User: The target is glutaredoxin from Pseudomonadota.

Target sequence: MQFEVYSSGRCPFCLLARRLLNQRGYPFAEYAVDREPGLRAEMEQRAAGRSSVPQIFLGDTHIGGFDELQAMDSNGQLARLASEAGLEAPTDNASG

Starting antibody Fv, numbered sequentially along each chain: VH: EVTLKESGPALVKPTQTLTLTCTFSGFSASDLDMFLGWIRQPPGKALEWLANIESEDDKYYNPSLKNRLTISKDTSKNQVVLTMTNMDPVDTATYYCARLRSRGDSVWGQGTMVTVSS VL: DIQMTQSPSSLSASVGDRVTITCLASEDISKSLAWYQQKPGKAPKLLIYAADKLQSGVPSRFSGSGSGTDYTLTISSLQPEDFATYYCQQIARFPLTFGGGTKVEIK

A model of the two together, with the target as the first chain:
């Protein structure tokens, strides 16, 4: 499971979303809605009609745009969600 | 409290290079939230965005002024500096420093008037 | 680049009037739009951000609405201190661009 980011080029808030996820070490796929036919419609369907970029998902969970991502990061909910999805690179002592 | 203050020369001759400094407080140059940048306004005319810089030193420029603009920051002095080369009388304007936060709001300095004339 | 077309360029109104100013973006900006008020000799003052969110300290007679490409600033009951020039700005895509402004004058 990984984060999915619907984005467009030269988008300041998309840049911020990428940087937040990278700073936390969370892998993500990026879907450029301005470069691929049909991606904007797909995003709008998954985001319950929201048309703004970025739209961020973790599996089937709709996180929202950058505002929502940043709020979840600041209150610790993002780390909990990512840990529940197995995305942190924990110190795994299972092999030790 | 967040404050921003522009400083620089009030008068510049054509062809000279303009250097403007934005000195700020209430936040760190290493944590700008989104951008610090520059906007100008010629007398009686609309606002025009010039450049932004972010915390990790990525820079964004108005393409209509390409190669004339350089933006930089000095974290130790809480300053952002704009350099604009080859000034012309049409560049006469009030120059503003502004901070854009990630939620979409902004805080502006008071502006500094720059006149370009012989 | 996203062009912002602001209308009207000027208007005359009386205290108490409802005033509506529009901005049309050349592309979808997804509510990444701010409204500013500017009085002569002063820096622009933020009124509305994210298309419809009121900045702290701004009177509730100011409101913003719209989505996609069409955005509106409304002043529900114009006050003497509201005679100014108003600008919209999109922040959805570089280069950041402003509307041409709307001057609101005393009738």

All structures and binding outcomes here are computed predictions, not measurements.

Is there any binding benefit from leucine in place of VH Ser102?

Advisor: None, it's a predicted liability. The serine packs against target Phe66 and hydrogen-bonds to target Gln70. Leucine adds bulk and lacks the hydroxyl, which may be why the mutant has no reliable pose. The starting design remains the reference.

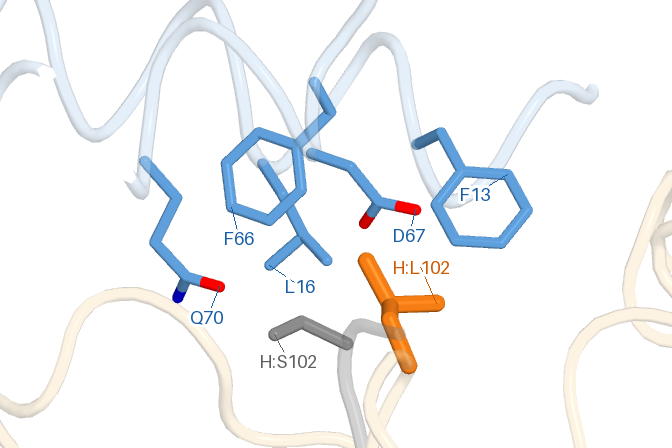
Leucine (orange) in place of VH Ser102 (gray), with target residues including Phe66 and Gln70 in blue. Only one of the repeated predictions is pictured each time, with dashes for its possible hydrogen bonds; the text counts only contacts that most of the models share.

User: Consider leucine in place of each of VH Tyr60, VL Lys53 and VL Arg93. Does that raise, lower or preserve binding?

Advisor: It lowers predicted binding. In the reference, VH Tyr60 rests on target Leu15 and VL Arg93 on target Arg10, while VL Lys53 has no steady partner. The mutant cannot be placed confidently, and no single mutation can be blamed.

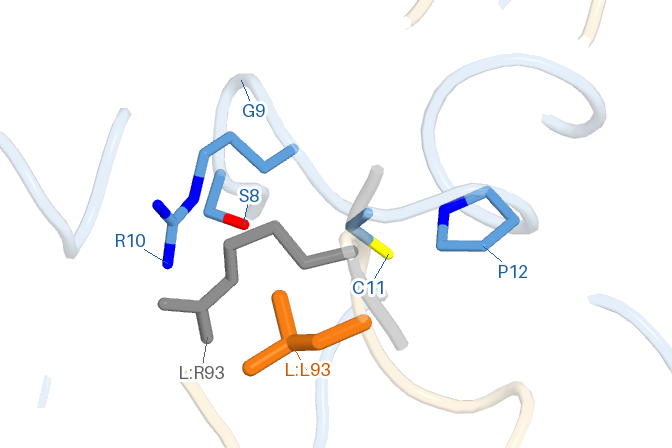
Leucine in place of VL Arg93, near target Arg10 and Pro12.

User: Claim: tryptophan in place of VH Tyr60, threonine in place of VH Ser102 and leucine in place of VL Arg93 make a better binder. Agree or disagree?

Advisor: Disagree; it's predicted to bind worse. Tryptophan stays aromatic and threonine keeps a hydroxyl, but both add bulk where the originals meet target Leu15, Phe66 and Gln70. Without a dependable pose, crowding is only a guess.

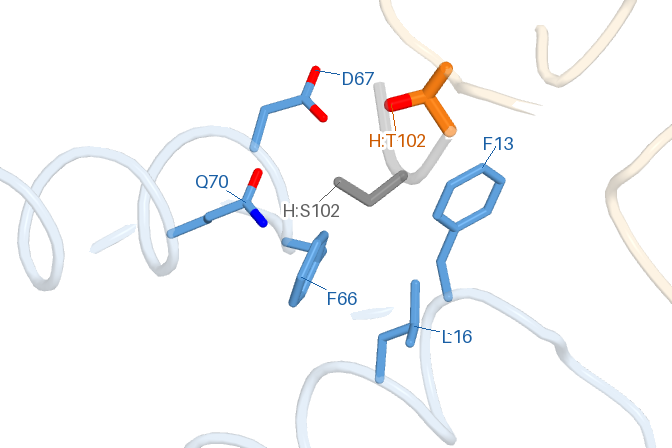
Threonine in place of VH Ser102, overlaid on the reference pose near target Phe66 and Gln70.

User: Any benefit from lysine in place of VH Arg101, serine in place of VH Gly104 and asparagine in place of VL Ser32?

Advisor: Yes, a predicted benefit, and this becomes the reference. Neither original VH residue has a steady contact, whereas the lysine packs against target Gln70 and the new serine grazes target Asp67. VL residue 32 trades a faint touch on target Phe13 for others on target Ser52 and Val53.

The pose shifts: VH Leu100 and Arg103 reach target Phe13, VH Phe35 reaches target Leu16, and VH Ser102 leaves target Phe66. Better cover of that hydrophobic patch may explain the mutations' joint gain.

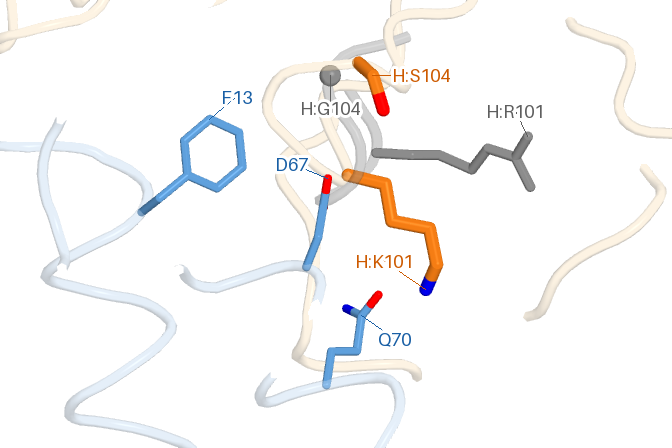
Lysine in place of VH Arg101 and serine in place of VH Gly104, with target Phe13, Asp67 and Gln70.

User: Consider asparagine in place of VH Lys101, valine in place of VH Ser102 and methionine in place of VL Leu96. What happens to binding?

Advisor: It falls sharply in the prediction, leaving no trustworthy pose. The serine only brushes target Phe13 and Asp67, and the leucine target Pro12. Losing the lysine's firmer contact with target Gln70 is therefore a plausible cause, though it isn't isolated.

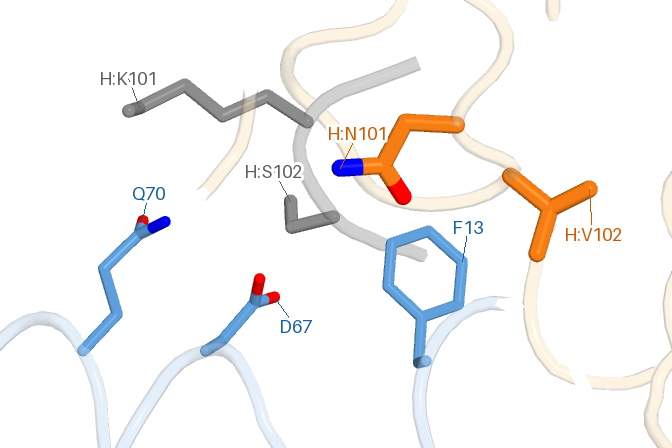
Asparagine in place of VH Lys101 and valine in place of VH Ser102, overlaid on the reference pose near target Asp67 and Gln70.

User: Claim: histidine in place of VH Lys101 beats the reference. Agree?

Advisor: Disagree; predicted binding is far worse. The mutant's placement is uncertain, but a short, mostly neutral ring probably cannot replace the flexible, charged chain lying against target Gln70.

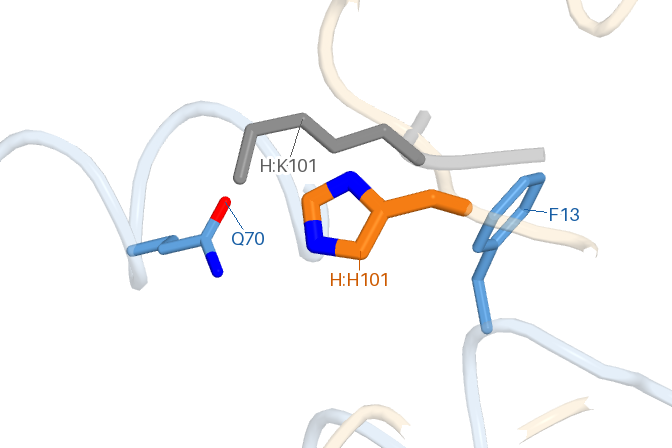
Histidine in place of VH Lys101, with target Phe13 and Gln70.

User: Any benefit from proline in place of VH Arg103, asparagine in place of VL Lys31 and tryptophan in place of VL Phe94?

Advisor: Yes, modelled binding improves, and all three join the reference. Proline gives up arginine's hydrogen bond to target Ser52, keeps target Phe13 and adds packing on target Asp67. Nearby, VH Ser104 now hydrogen-bonds to that aspartate and VH Ser102 regains target Phe66, so proline may stiffen the loop in a useful shape.

The asparagine turns a glancing contact with target Ser51 into a hydrogen bond. Tryptophan keeps target Pro12 and adds packing and backbone hydrogen bonding at target Arg10, although both this position and VH Tyr60 lose target Leu15. The credit cannot be divided among the three.

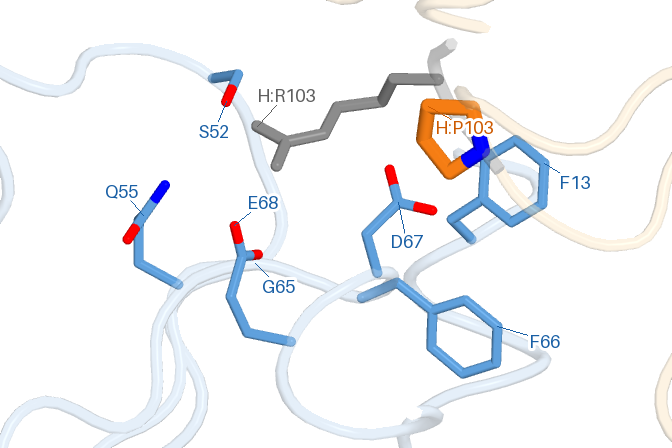
Proline in place of VH Arg103, with target Phe13, Ser52, Phe66 and Asp67.

User: Consider asparagine in place of VL Ala92. Does it raise, lower or preserve binding?

Advisor: It lowers expected binding. Alanine lightly touches target Arg10, Cys11 and Pro12, and asparagine only the last two. Target Arg10 loses its salt bridge to VL Asp1 and a hydrogen bond to VL Trp94, while target Ser51 loses its bond to VL Asn31. The larger side chain may displace its neighbours.

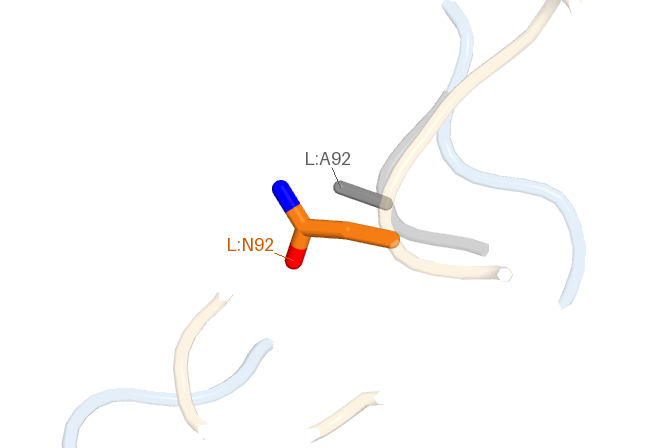
Asparagine in place of VL Ala92, with no target residue close enough to draw.

User: Claim: methionine in place of VH Lys101 makes a better binder. Agree or disagree?

Advisor: Disagree; computed binding is much worse, with no credible pose. The reference lysine both packs against target Gln70 and makes a backbone hydrogen bond with it. Methionine is similarly slender but uncharged, suggesting that shape alone is insufficient here.

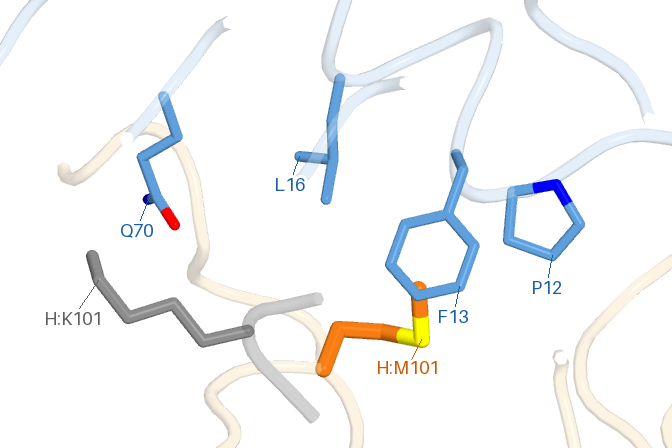
Methionine in place of VH Lys101, with target Phe13, Leu16 and Gln70.

User: Any benefit from arginine in place of VH Leu100, phenylalanine in place of VL Tyr49 and leucine in place of VL Arg93?

Advisor: None, the set is a predicted liability. Each position keeps its target partner: Phe13, Asp67 (faintly) and Arg10, respectively. Leucine removes a positive charge beside target Arg10, but that residue loses the VL Asp1 salt bridge and a VL Trp94 hydrogen bond. Putting charge against target Phe13 may also cost something.

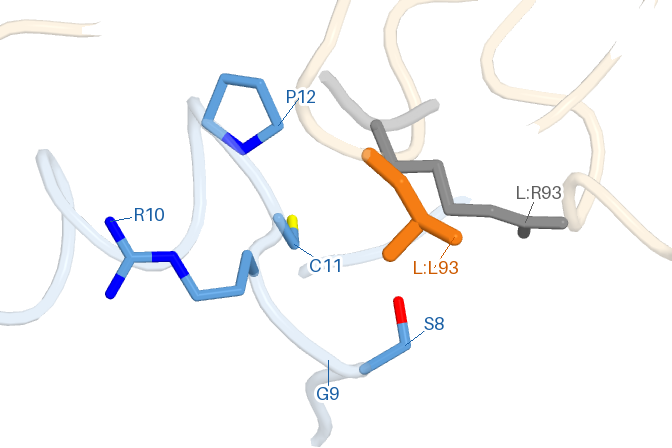
Leucine in place of VL Arg93, beside target Arg10 and Cys11.

User: Consider arginine in place of both VH Lys101 and VH Pro103, with serine in place of VL Arg93. Which way does binding go?

Advisor: Down, by prediction. VH Arg101 keeps the backbone bond to target Gln70 but not the packing, and the serine only skims target Arg10. VH Arg103 forms a salt bridge with target Asp67, yet VH Ser104 loses its backbone bond there and VH Ser102 leaves target Phe66. These losses seem to outweigh the bridge and new packing on target Leu15 and Arg19.

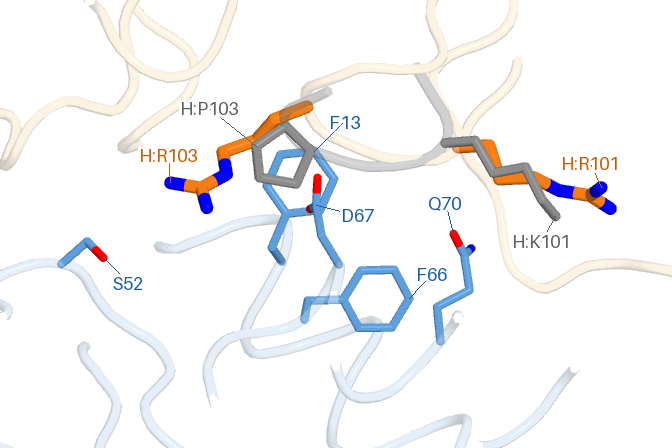
Arginine in place of VH Lys101 and Pro103, with target Phe13, Asp67 and Gln70.

User: Claim: glutamine in place of VH Asp58, aspartate in place of VL Pro95 and glutamate in place of VL Leu96 improve binding. Agree?

Advisor: Disagree; it's predicted to be far worse. Neutral glutamine loses the salt bridge to target Arg19, although VH Glu56 forms one instead. The two VL positions lose their slight contacts with target Arg10 and Pro12, and bonds from VL Asp1 and Trp94 to that arginine also go. Replacing proline and leucine with acids may distort the loop.

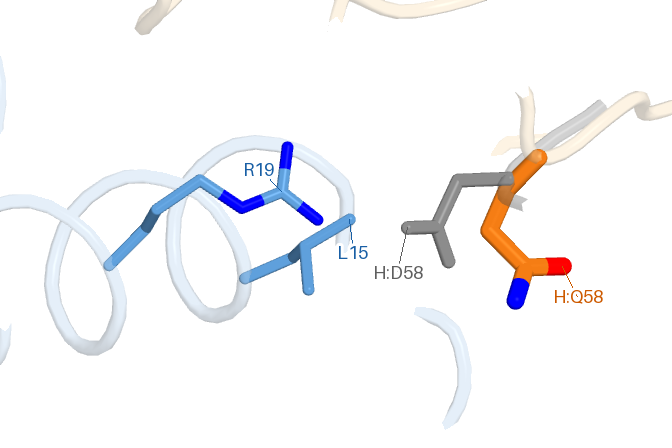
Glutamine in place of VH Asp58, with target Leu15 and Arg19.

User: Any benefit from leucine in place of VH Phe35, methionine in place of VL Asn32 and aspartate in place of VL Arg93?

Advisor: No predicted benefit and no harm, so the reference stays. Leucine keeps target Leu16 but loses target Pro12 and Leu15, while methionine adds target Val53 to the contact with target Ser52. Aspartate removes the like charge beside target Arg10 without forming a salt bridge, and the VL Asp1 bridge disappears. Gains and losses may cancel.

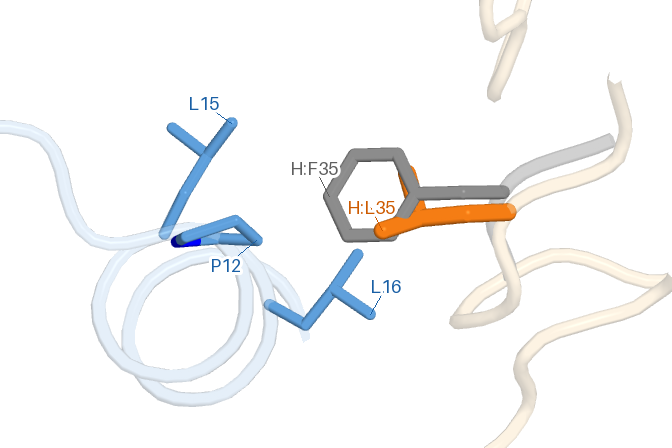
Leucine in place of VH Phe35, with target Pro12, Leu15 and Leu16.

User: Consider arginine in place of both VH Lys101 and VH Pro103, with serine in place of VL Asn32. Is binding raised, lowered or preserved?

Advisor: Greatly lowered, in the prediction. The replaced residues pack on target Gln70, Phe13, Asp67 and Ser52, and no convincing pose remains. All three mutations restore starting residues, so the other accepted changes may depend on this supporting network.

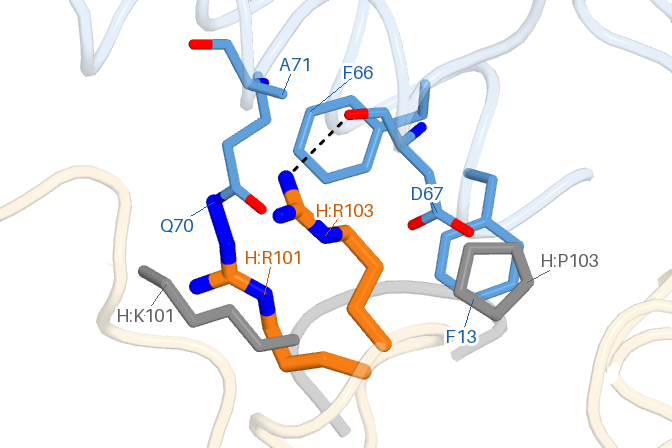
Arginine in place of VH Lys101 and Pro103, near target Phe66, Asp67 and Gln70.

User: Claim: glutamine in place of both VH Leu32 and VL Ser30, with leucine in place of VH Pro103, beats the reference. Agree?

Advisor: Disagree; modelled binding is worse. VH Gln32 gains a hydrogen bond to target Gln23, and VH Leu103 still meets target Phe13 and Asp67. However, VL Gln30 loses serine's hydrogen bonds to target Arg40 and the target Ser52 backbone, and VL Ile91 leaves target Phe13. A longer side chain may prevent the close approach that backbone pairing needs.

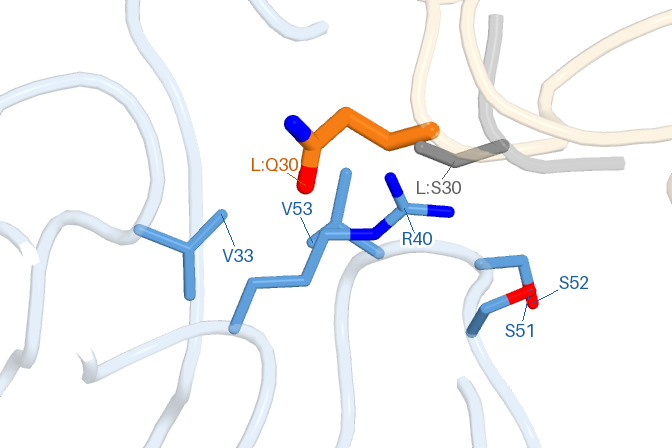
Glutamine in place of VL Ser30, with target Arg40, Ser51 and Ser52.

User: Any benefit from aspartate in place of VH Glu54?

Advisor: Yes, a predicted benefit, making this the reference. Both acids form a salt bridge with target Arg19. With the shorter one, VH Glu56 also packs against that arginine, and VH Phe35 exchanges target Leu15 for Phe13. The same charge on a shorter chain may let the surfaces fit better.

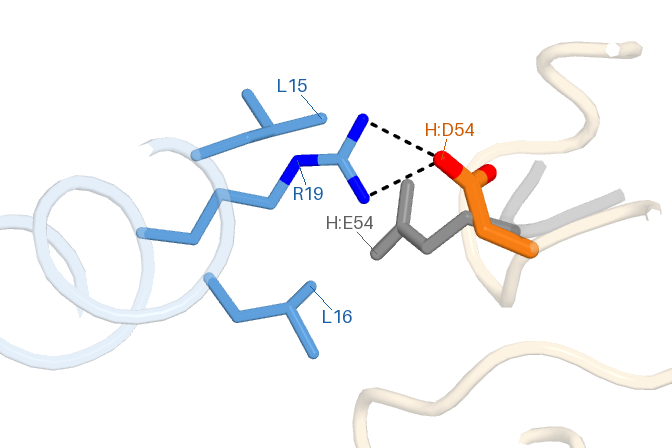
Aspartate in place of VH Glu54, with target Leu15, Leu16 and Arg19.

User: Consider arginine in place of VL Tyr49. Does it raise, lower or preserve binding?

Advisor: It lowers predicted binding severely. Tyrosine just grazes target Asp67, and arginine makes no steady contact despite its complementary charge. VH Lys101 loses packing on target Gln70, VH Pro103 on target Phe66, and VH Ser104 loses its backbone bond to target Asp67. This framework tyrosine probably supports the VH loop.

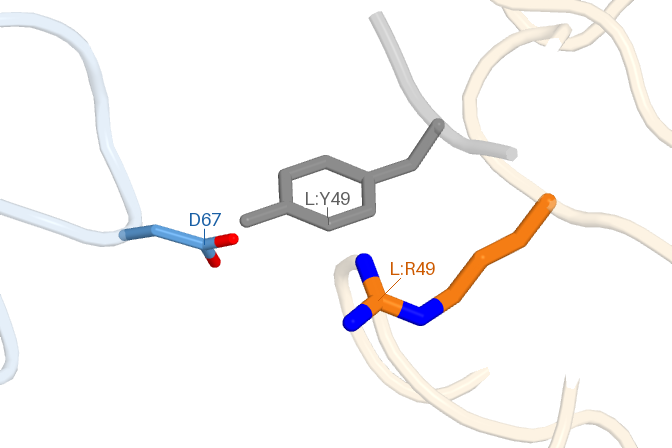
Arginine in place of VL Tyr49, with target Asp67.

User: Which design is best overall?

Advisor: The one carrying VH Asp54, Lys101, Pro103 and Ser104 with VL Asn31, Asn32 and Trp94. Its predicted binding is far better than the starting design's, with moderate confidence in the interface.

Its sequence: VH: EVTLKESGPALVKPTQTLTLTCTFSGFSASDLDMFLGWIRQPPGKALEWLANIDSEDDKYYNPSLKNRLTISKDTSKNQVVLTMTNMDPVDTATYYCARLKSPSDSVWGQGTMVTVSS VL: DIQMTQSPSSLSASVGDRVTITCLASEDISNNLAWYQQKPGKAPKLLIYAADKLQSGVPSRFSGSGSGTDYTLTISSLQPEDFATYYCQQIARWPLTFGGGTKVEIK

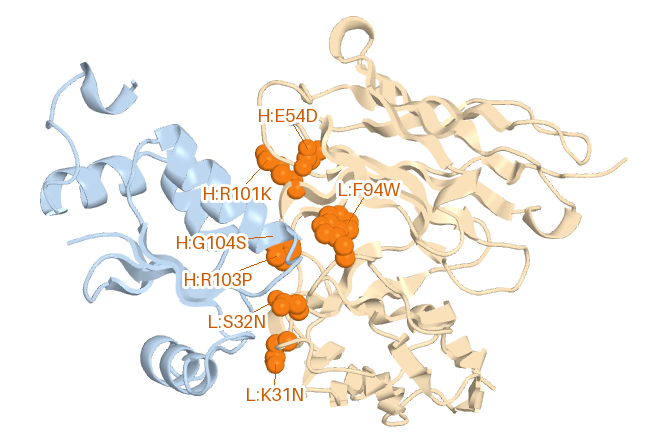
The final complex, with the target pale blue, the binder pale orange and changed side chains as orange spheres.

User: What does this target want from a binder?

Advisor: The predictions favor hydrophobic cover for target Pro12, Phe13 and Leu16, supplied by VH Phe35, Leu100 and Pro103 and VL Ile91 and Trp94. They favor acids around target Arg19, at VH 33, 54 and 58, with aspartate preferred at 54. Target Phe66, Asp67 and Gln70 suit lysine at VH 101 followed by compact serine, proline and serine. Small polar residues at VL 30 to 32 meet the target's Ser51 to Val53 loop, while VL Asp1 and Trp94 hold target Arg10.

They disfavor replacing VH Lys101, adding bulk at VH Ser102 or VL Ala92, and putting arginine in place of VL Tyr49. Even residues that scarcely reach the target may position the ones that do.